# A nanobody against a Peptidase propeptide and YPEB domain-containing protein

The target is a Peptidase propeptide and YPEB domain-containing protein from unclassified Hyphomicrobiales.

Target sequence: MNMFPILALTAIGFVQPVAEPSMPKVEACLTAHEKREAIEERRAVQPLVALKAAGAGEKIRADLCKTEGGLVYLITTLGPNGHVSRVIVDAMSGQRMGAR

Starting nanobody, numbered sequentially along the chain: QVQLQESGGGLVQPGGSLRLSCAASGFTFSSYPVGWVRQAPGEGREWVSAIFADDGKSYYADSVKGRFTIARDNVKNTLYLLMDSLKSDDTAVYYCARLRDSDSDDPDDRSYWGQGTQVTVSS

A model of the two together, with the target as the first chain:
């Protein structure tokens, strides 16, 4: 007994939109104990990974903070011009997300 | 008018100590990140130390960790830099600064600098 017709789904090539860069809103930052726990539980990469991903510049602190999208490293930098800036690195992937 | 005036520089032998002071006026001192930046002859500026208003914590460049101590007195509106175990490489003009902060929503969010104080470490 032959079953016909089989509906063939035509694969339409979807062009994935290029994700626009977005700076997540940083909410609360973890305590030193909570940060250590997150790293031990592999919810965040080692801080050195995030510091390297932040790029060149004088990094003066690295906080692990909550966002709606998960944990991020908030890396504070200080330039010789007296300007304090931040670089945000995804805590799980260790990838730089942006700077402000 | 924001004003920052440094004092306490001078000539000191290697291994010696100095205390720098910075008198601040014209702004709410406790509300801003402040710090020290130095410039040696013929070189670019290099940050030395900073203290942030939000957490009150002190931060240091690797070149001065363990030797320098920053302190903030919000009652006297004064920033200090205690320098111990001084080396010839510490010879520079030291500037007190109110730091610009990219997270500030203050319309007057810009850096301000003092005139600088000379520190010379020589035998």
């Amino acid at each position: 007994m032959n079953m016909f017709p089989i509906l063939a789904l035509t694969a339409i090539g979807f062009v994935q939109p290029v994700a626009e860069p977005s700076m997540p809103k940083v909410e609360a930052c973890l305590t030193a104990h909570e940060k250590r726990e997150a790293i031990e539980e592999r919810r965040a990469v080692q801080p050195l990974v995030a510091l390297k991903a932040a790029g060149a510049g004088e990094k003066i602190r690295a906080d692990l903070c909550k966002t709606e999208g998960g944990l991020v490293y908030l890396i504070t930098t200080l330039g010789p011009n007296g300007h304090v800036s931040r670089v945000i690195v995804d805590a799980m992937s260790g990838q730089r997300m942006g700077a402000r | 008018q924001v004003q920052l005036q440094e004092s306490g520089g001078g000539l000191v032998q290697p291994g010696g100590s100095l205390r720098l002071s910075c008198a601040a006026s014209g702004f709410t001192f406790s509300s801003y990140p402040v710090g020290w930046v130095r410039q040696a002859p013929g070189e670019g500026r290099e940050w030395v130390s900073a203290i942030f208003a939000d957490d009150g914590k002190s931060y240091y460049a690797d070149s001065v960790k363990g030797r320098f101590t920053i302190a903030r007195d919000n009652v006297k509106n004064t920033l200090y830099l205690l320098m111990d175990s001084l080396k010839s490489d510490d010879t520079a003009v030291y500037y007190c600064a109110r730091l610009r902060d990219s997270d500030s929503d203050d319309p007057d969010d810009r850096s301000y600098w003092g005139q600088g104080t000379q520190v010379t470490v020589s035998s």

All structures and binding outcomes described here are computed predictions, not experimental measurements.

## The binding loops and the target's strands

Step 1. What does the replacement D101Q, in the binder's CDR3 loop, do to the starting design?

Result: The variant is a far poorer predicted binder. Binder Asp101 rests against target Val84 and forms a salt bridge with target Arg86, whereas the glutamine version cannot be placed reliably on the target. Glutamine is longer and uncharged, which suggests that the starting design depends on pairing an acid with Arg86. The starting design remains the incumbent, the best so far and the basis for the next step.

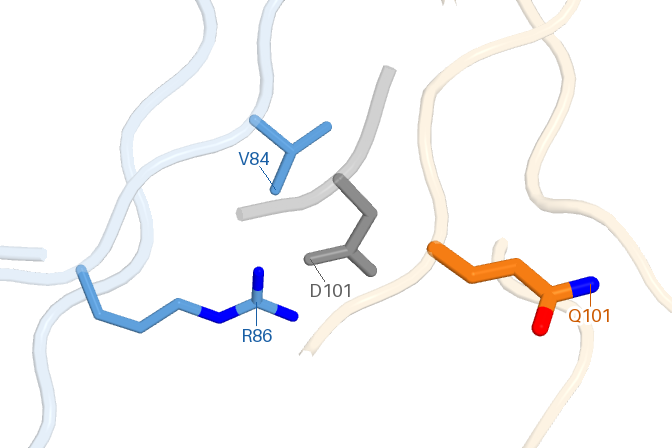
D101Q beside target Val84 and Arg86, with the old side chain in gray, the new one in orange and target residues in blue. In every panel, a dashed line is a polar contact in that particular model; the description keeps to bonds found in a majority of the models.

Step 2. How does P33D+D54R+S102Y, a replacement in each CDR, compare?

Result: It outperforms the incumbent in silico, and all three replacements are carried forward. In CDR1, where Pro33 has no lasting contact, Asp33 makes a salt bridge with target Arg86. In CDR3, Ser102 hydrogen-bonds to the backbone of target Val84 and Arg100. The much larger Tyr102 instead lies against target Met23, Val26, Leu74, Arg86, Ile88 and Arg100. It also hydrogen-bonds to the backbone of target Pro24 and, through its own backbone, to target Arg100.

In CDR2, Arg54 touches target Cys29 but trades Asp54's salt bridge with target Arg61 for a close approach of like charges. The binder shifts too: its framework Arg45 reaches target Asn81, and its Trp47 gains target Gly82 while losing Ile60 and a hydrogen bond to Glu58. The ring and the new salt bridge plausibly outweigh the losses, though this step cannot divide the credit.

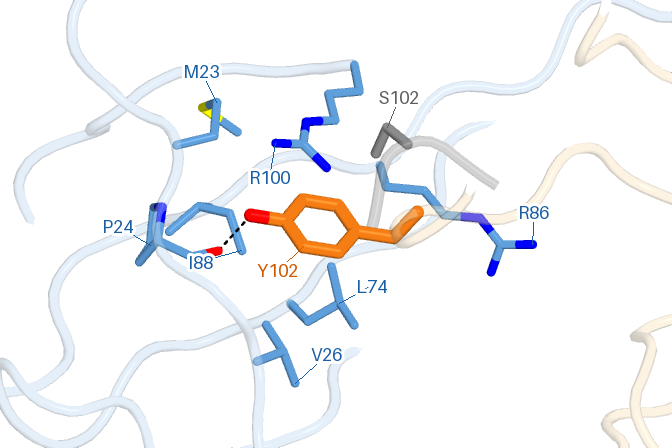
S102Y among target Met23, Pro24, Val26, Leu74, Arg86, Ile88 and Arg100.

Step 3. What comes of A50F+R54F+D103T?

Result: This is a poorer predicted binder, so the incumbent stays. Binder Phe50 only grazes target Ile60 and Val84, where Ala50 has no stable contact. Phe54 keeps the contact with target Cys29 and adds Leu30, and Thr103 settles against target Val26, which Asp103 merely brushes. Meanwhile binder Tyr102 gains target Cys29 but loses Met23 and its bond to Pro24, and the backbone of binder Arg100 lets go of target Arg86. Disturbing CDR3 may cost more than the added nonpolar contact returns.

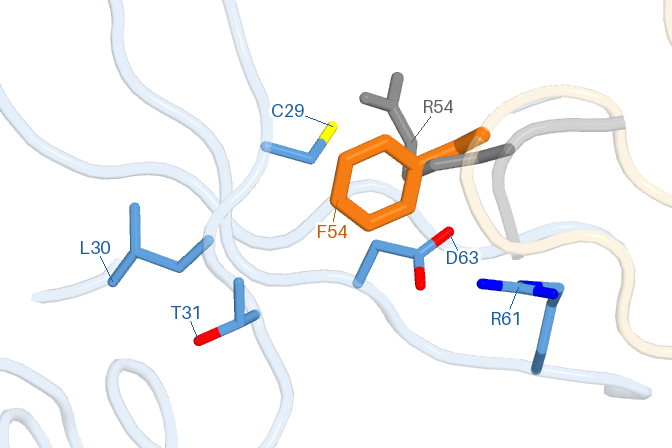
R54F with target Cys29, Leu30, Thr31, Arg61 and Asp63.

Step 4. How does A50Y+Y102D fare?

Result: It underperforms badly in silico and is dropped. No dependable bound arrangement emerges. Aspartate at binder position 102 would put a small, charged group where the ring meets nonpolar target residues such as Val26, Leu74 and Ile88. That is a likely cause, but the added bulk of binder Tyr50 could also contribute.

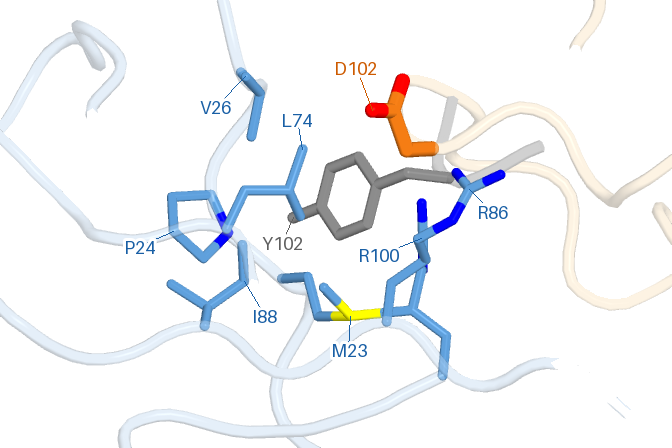
Y102D with target Met23, Val26, Leu74, Arg86 and Ile88.

## The surface around target Ile60 and Val84

Step 5. What is the effect of L99R+D103G in CDR3?

Result: The pair gives a far poorer predicted binder than the incumbent. Binder Leu99 makes a nonpolar contact with target Val84, and the variant's position on the target is uncertain. Arginine would bring a positive charge to this spot, near target Arg86, while glycine at 103 could loosen the loop. Either might account for the loss.

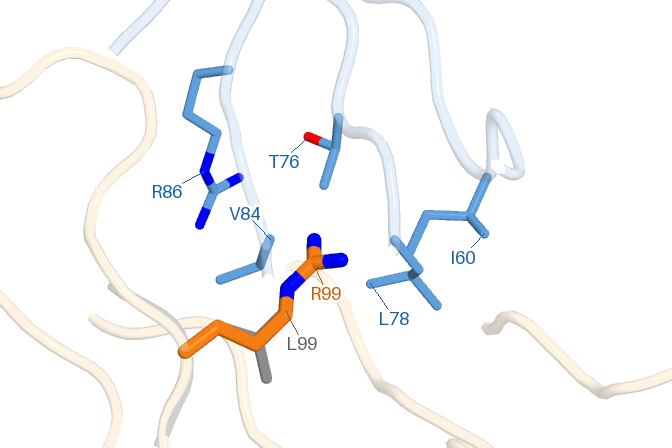
L99R near target Ile60, Thr76, Leu78, Val84 and Arg86.

Step 6. Where does R54K+L99F stand against the incumbent?

Result: It underperforms by a wide margin in silico. In the incumbent, Arg54 touches target Cys29 and Leu99 touches target Val84, but the variant's contacts cannot be read with confidence. Lysine preserves the charge at 54, so the rigid ring at 99 is the likelier cause, although neither replacement is tested alone.

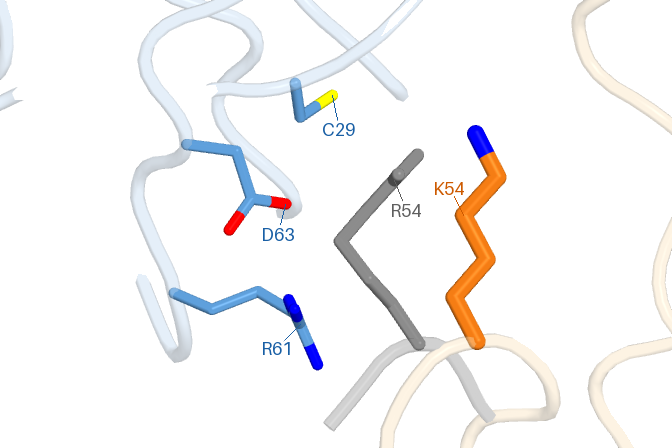
R54K beside target Cys29, Arg61 and Asp63.

Step 7. What happens with F52Q alone in CDR2?

Result: A much poorer predicted binder results, and Phe52 stays. Its ring lies against target Ile60 and Arg61, and with glutamine the nanobody finds no well-defined placement. A flat, nonpolar face suits both isoleucine and the hydrocarbon stem of arginine, and a polar amide probably cannot cover them as well.

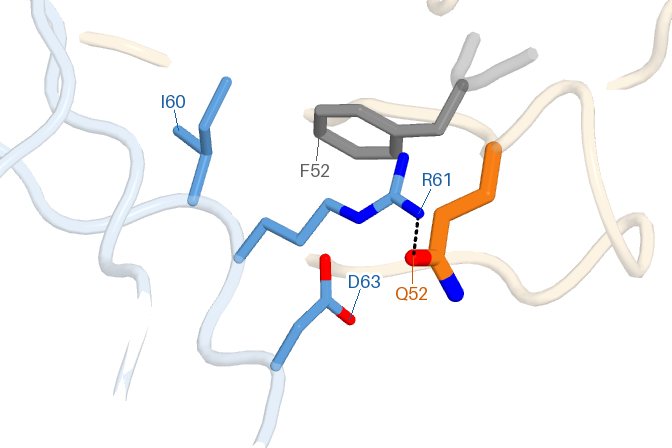
F52Q with target Ile60, Arg61 and Asp63.

Step 8. How does the design respond to L99M?

Result: It is a far better predicted binder and becomes the incumbent. Binder Met99 keeps leucine's contact with target Val84 and also reaches target Arg86. Elsewhere, binder Arg45 gains a backbone-to-backbone hydrogen bond with target Gly82, and binder Asp103 bonds to the backbone of target Val26. Methionine is nonpolar like leucine but unbranched and more flexible, so it may let the surrounding interface settle more closely.

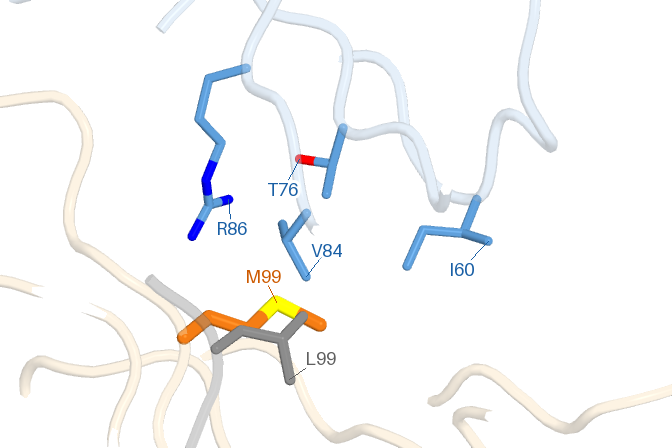
L99M near target Ile60, Thr76, Val84 and Arg86.

## CDR2 and CDR3, from target Met23 to Arg86

Step 9. What does Y102F, which removes the ring's hydroxyl, change?

Result: The variant underperforms the incumbent in silico, so tyrosine stays. Binder Phe102 still meets target Met23, Val26, Leu74, Arg86, Ile88 and Arg100, and keeps its backbone bond to the last of these. The hydrogen bond to target Pro24 disappears, as does the one between binder Asp103 and target Val26. The hydroxyl thus appears to add a polar anchor that helps position the loop.

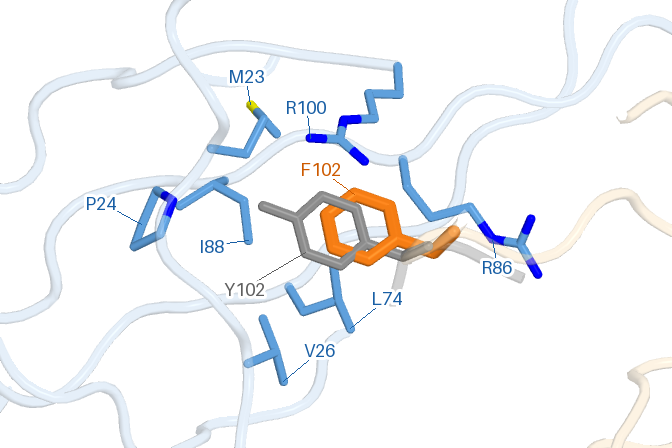
Y102F among target Met23, Pro24, Val26, Leu74, Arg86, Ile88 and Arg100.

Step 10. What about F52W+M99H+D105K?

Result: This combination is a far poorer predicted binder and is set aside. Its modelled complex is too uncertain to show new contacts. Tryptophan enlarges the binder ring facing target Ile60 and Arg61, and histidine puts a polar ring where Met99 meets target Val84 and Arg86. Lysine reverses the charge of binder Asp105, which has no regular partner on the target. Their effects cannot be separated.

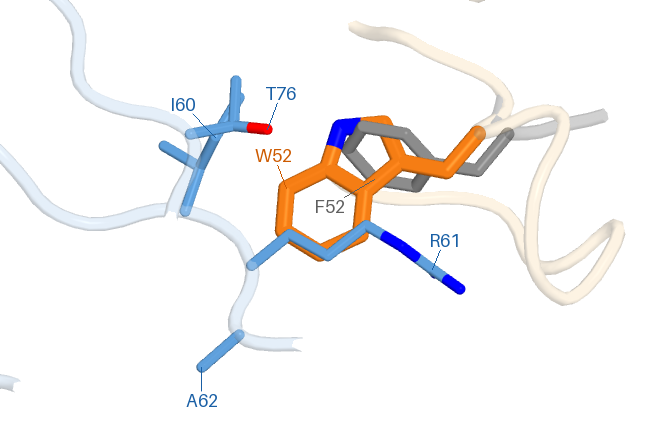
F52W with target Ile60, Arg61, Ala62 and Thr76.

Step 11. How does R54K+M99F+Y102I turn out?

Result: In silico it greatly underperforms the incumbent. No convincing binding mode is found. Lysine is a mild change beside target Cys29, but phenylalanine stiffens the side chain facing target Val84, and isoleucine has neither the reach nor the hydroxyl of binder Tyr102. The CDR3 replacements are therefore plausible, though unproven, causes.

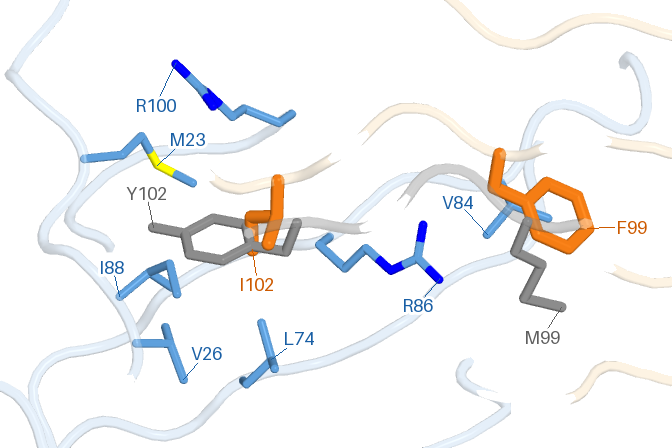
Y102I and M99F with target Met23, Val26, Leu74, Val84, Arg86 and Ile88.

Step 12. What follows from R54S+D101S?

Result: The variant is a better predicted binder and takes over as the incumbent. Binder Ser54 gives up arginine's contact with target Cys29 and hydrogen-bonds to target Arg61, for which a small hydroxyl seems a more suitable neighbor than another positive charge. Binder Ser101 just brushes target Arg86, and binder Arg100 gains a bond to the backbone of target Arg100. Either replacement, or both, may be responsible.

Unlike in step 1, binder Asp101 has no persistent target contact by this point. Binder Asp33 now pairs with target Arg86, which probably explains why the acid at 101 can be spared.

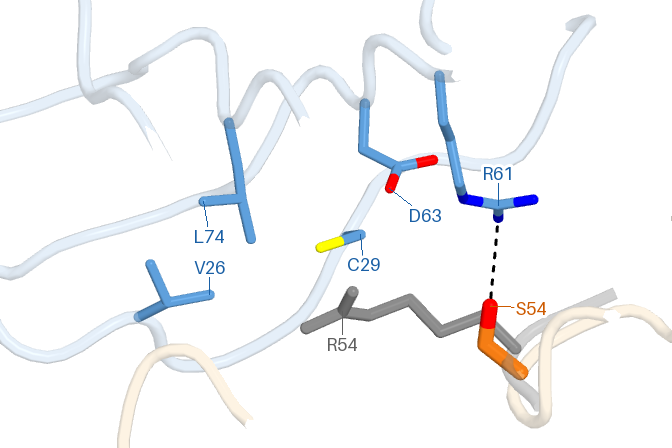
R54S near target Val26, Cys29, Arg61, Asp63 and Leu74.

## CDR1, the framework and neighboring contacts

Step 13. How does D33A+D103E affect the design?

Result: It underperforms heavily in silico, and both aspartates stay. Binder Ala33 loses the salt bridge with target Arg86. The longer Glu103 only skims target Val26 and Glu27, without Asp103's hydrogen bond to the Val26 backbone. Binder Tyr102 also loses its backbone bond to target Arg100, which now lies near the binder's like-charged Arg100. A new salt bridge from binder Asp105 to target Lys25 does not compensate. As in step 1, depriving Arg86 of its acid is a likely part of the cost.

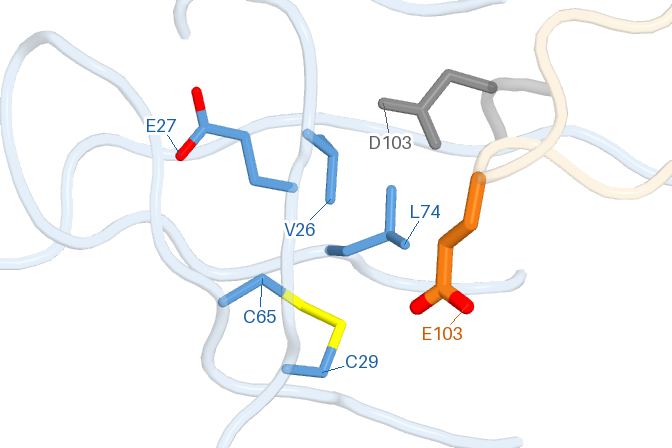
D103E beside target Val26, Glu27, Cys29, Cys65 and Leu74.

Step 14. What does M99W do on its own?

Result: It makes a much poorer predicted binder, so methionine is retained. Like Met99, binder Trp99 touches target Val84, and it adds a hydrogen bond to the backbone of target Gly82. However, the binder's framework loses the bonds from Arg45 to target Asn81 and Gly82, and from Trp47 to target Gly82. Trp47 instead engages target Glu58 and Ile60, as in the starting design. The bulky ring seems to gain a local bond by displacing the framework from this target loop.

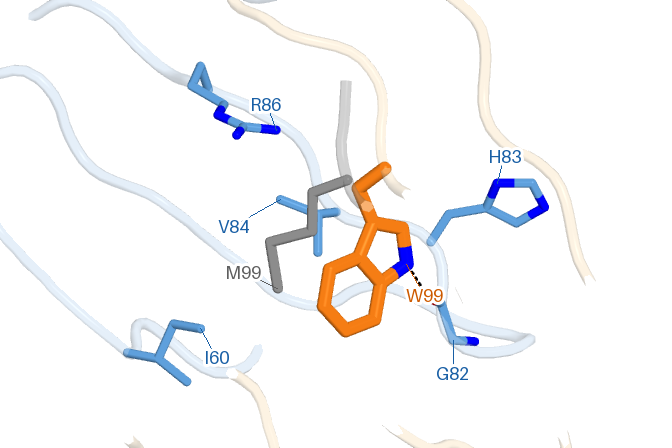
M99W with target Ile60, Gly82, His83, Val84 and Arg86.

Step 15. How does D33F+F52W+S54Q compare with the incumbent?

Result: It is a far poorer predicted binder. With no trustworthy placement for the variant, only the old contacts offer clues. Binder Phe33 cannot form a salt bridge with target Arg86, Trp52 needs more room against target Ile60 and Arg61, and Gln54 is longer than the serine that bonds to Arg61. The lost acid fits step 13, but is not isolated in either case.

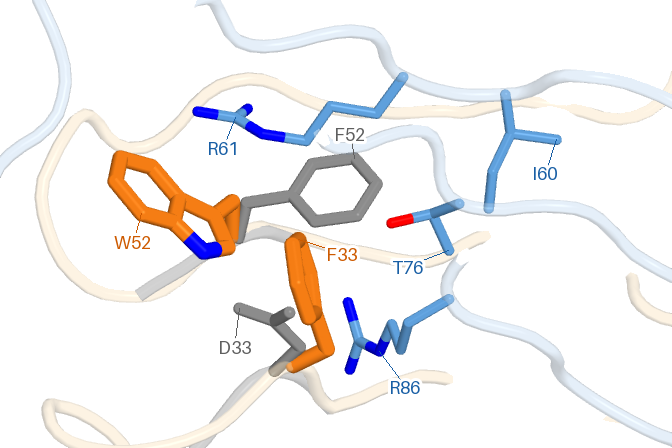
D33F and F52W near target Ile60, Arg61, Thr76 and Arg86.

Step 16. What is the outcome of Y59R+Y102I?

Result: The variant sharply underperforms the incumbent in silico. How it would sit on the target is unresolved. Binder Tyr59 hydrogen-bonds to target Glu58 and lies against that residue, Ile60 and Leu78. Arginine could in principle pair with the glutamate but may cover the nonpolar residues less well. Isoleucine again removes the ring at 102, so the loss cannot be assigned to position 59.

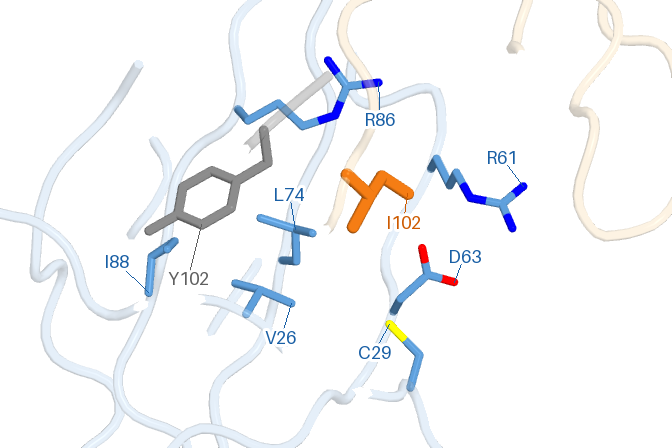
Y102I with target Val26, Cys29, Arg61, Leu74, Arg86 and Ile88.

Step 17. What happens with Y102Q?

Result: This is a far poorer predicted binder, and the incumbent stands. Binder Gln102 still touches target Leu74 and Arg86 and keeps the backbone bond to target Arg100, but no longer reaches target Met23, Pro24, Val26 or Ile88. Binder Asp103 also loses its bond to Val26. The drop is larger than for phenylalanine in step 9, suggesting that the ring's broad coverage matters in addition to the hydroxyl.

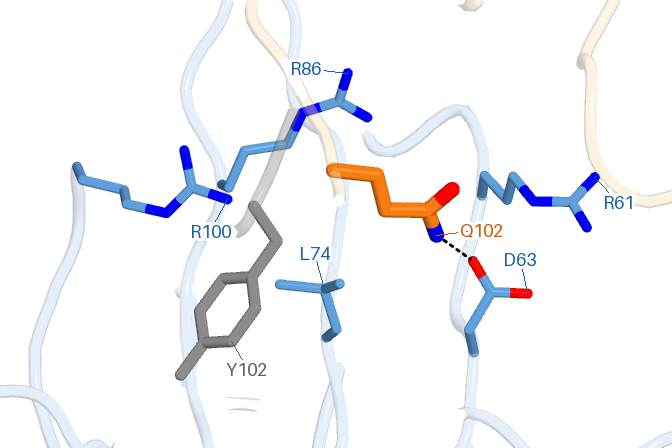
Y102Q beside target Arg61, Asp63, Leu74, Arg86 and Arg100.

## The whole interface

The best design overall is the incumbent from step 12. It carries P33D+D54S+L99M+D101S+S102Y relative to the start and is a far better predicted binder, with a confidently modelled interface.

Final sequence: QVQLQESGGGLVQPGGSLRLSCAASGFTFSSYDVGWVRQAPGEGREWVSAIFASDGKSYYADSVKGRFTIARDNVKNTLYLLMDSLKSDDTAVYYCARMRSYDSDDPDDRSYWGQGTQVTVSS

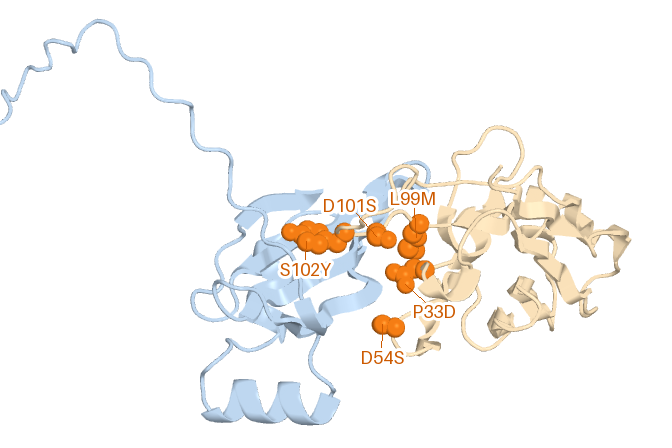
The final complex, with the target in pale blue, the binder in pale orange and the side chains that differ from the start as orange spheres.

What does this target want from a binder? In CDR3, the predictions favor tyrosine at 102, with a ring to cover the patch around target Val26, Leu74 and Ile88 and a hydroxyl to reach the Pro24 backbone. At 99, beside target Val84, they favor flexible, nonpolar methionine over leucine or tryptophan.

They also favor an acid opposite target Arg86, supplied here by binder Asp33, and phenylalanine at 52 against target Ile60 and Arg61. Binder Ser54 and Asp55 give Arg61 polar partners, Tyr59 covers target Glu58, Ile60 and Leu78, and Asp103 bonds to target Val26, though their separate contributions are untested. Framework Arg45 and Trp47 hold the target's Asn81–Gly82 loop.

The predictions argue against losing the ring at 102, putting glutamine at 52, placing bulky rings at 99 or leaving target Arg86 without an acidic partner. They also caution against new contacts that come at the expense of the existing CDR3 and framework hydrogen bonds.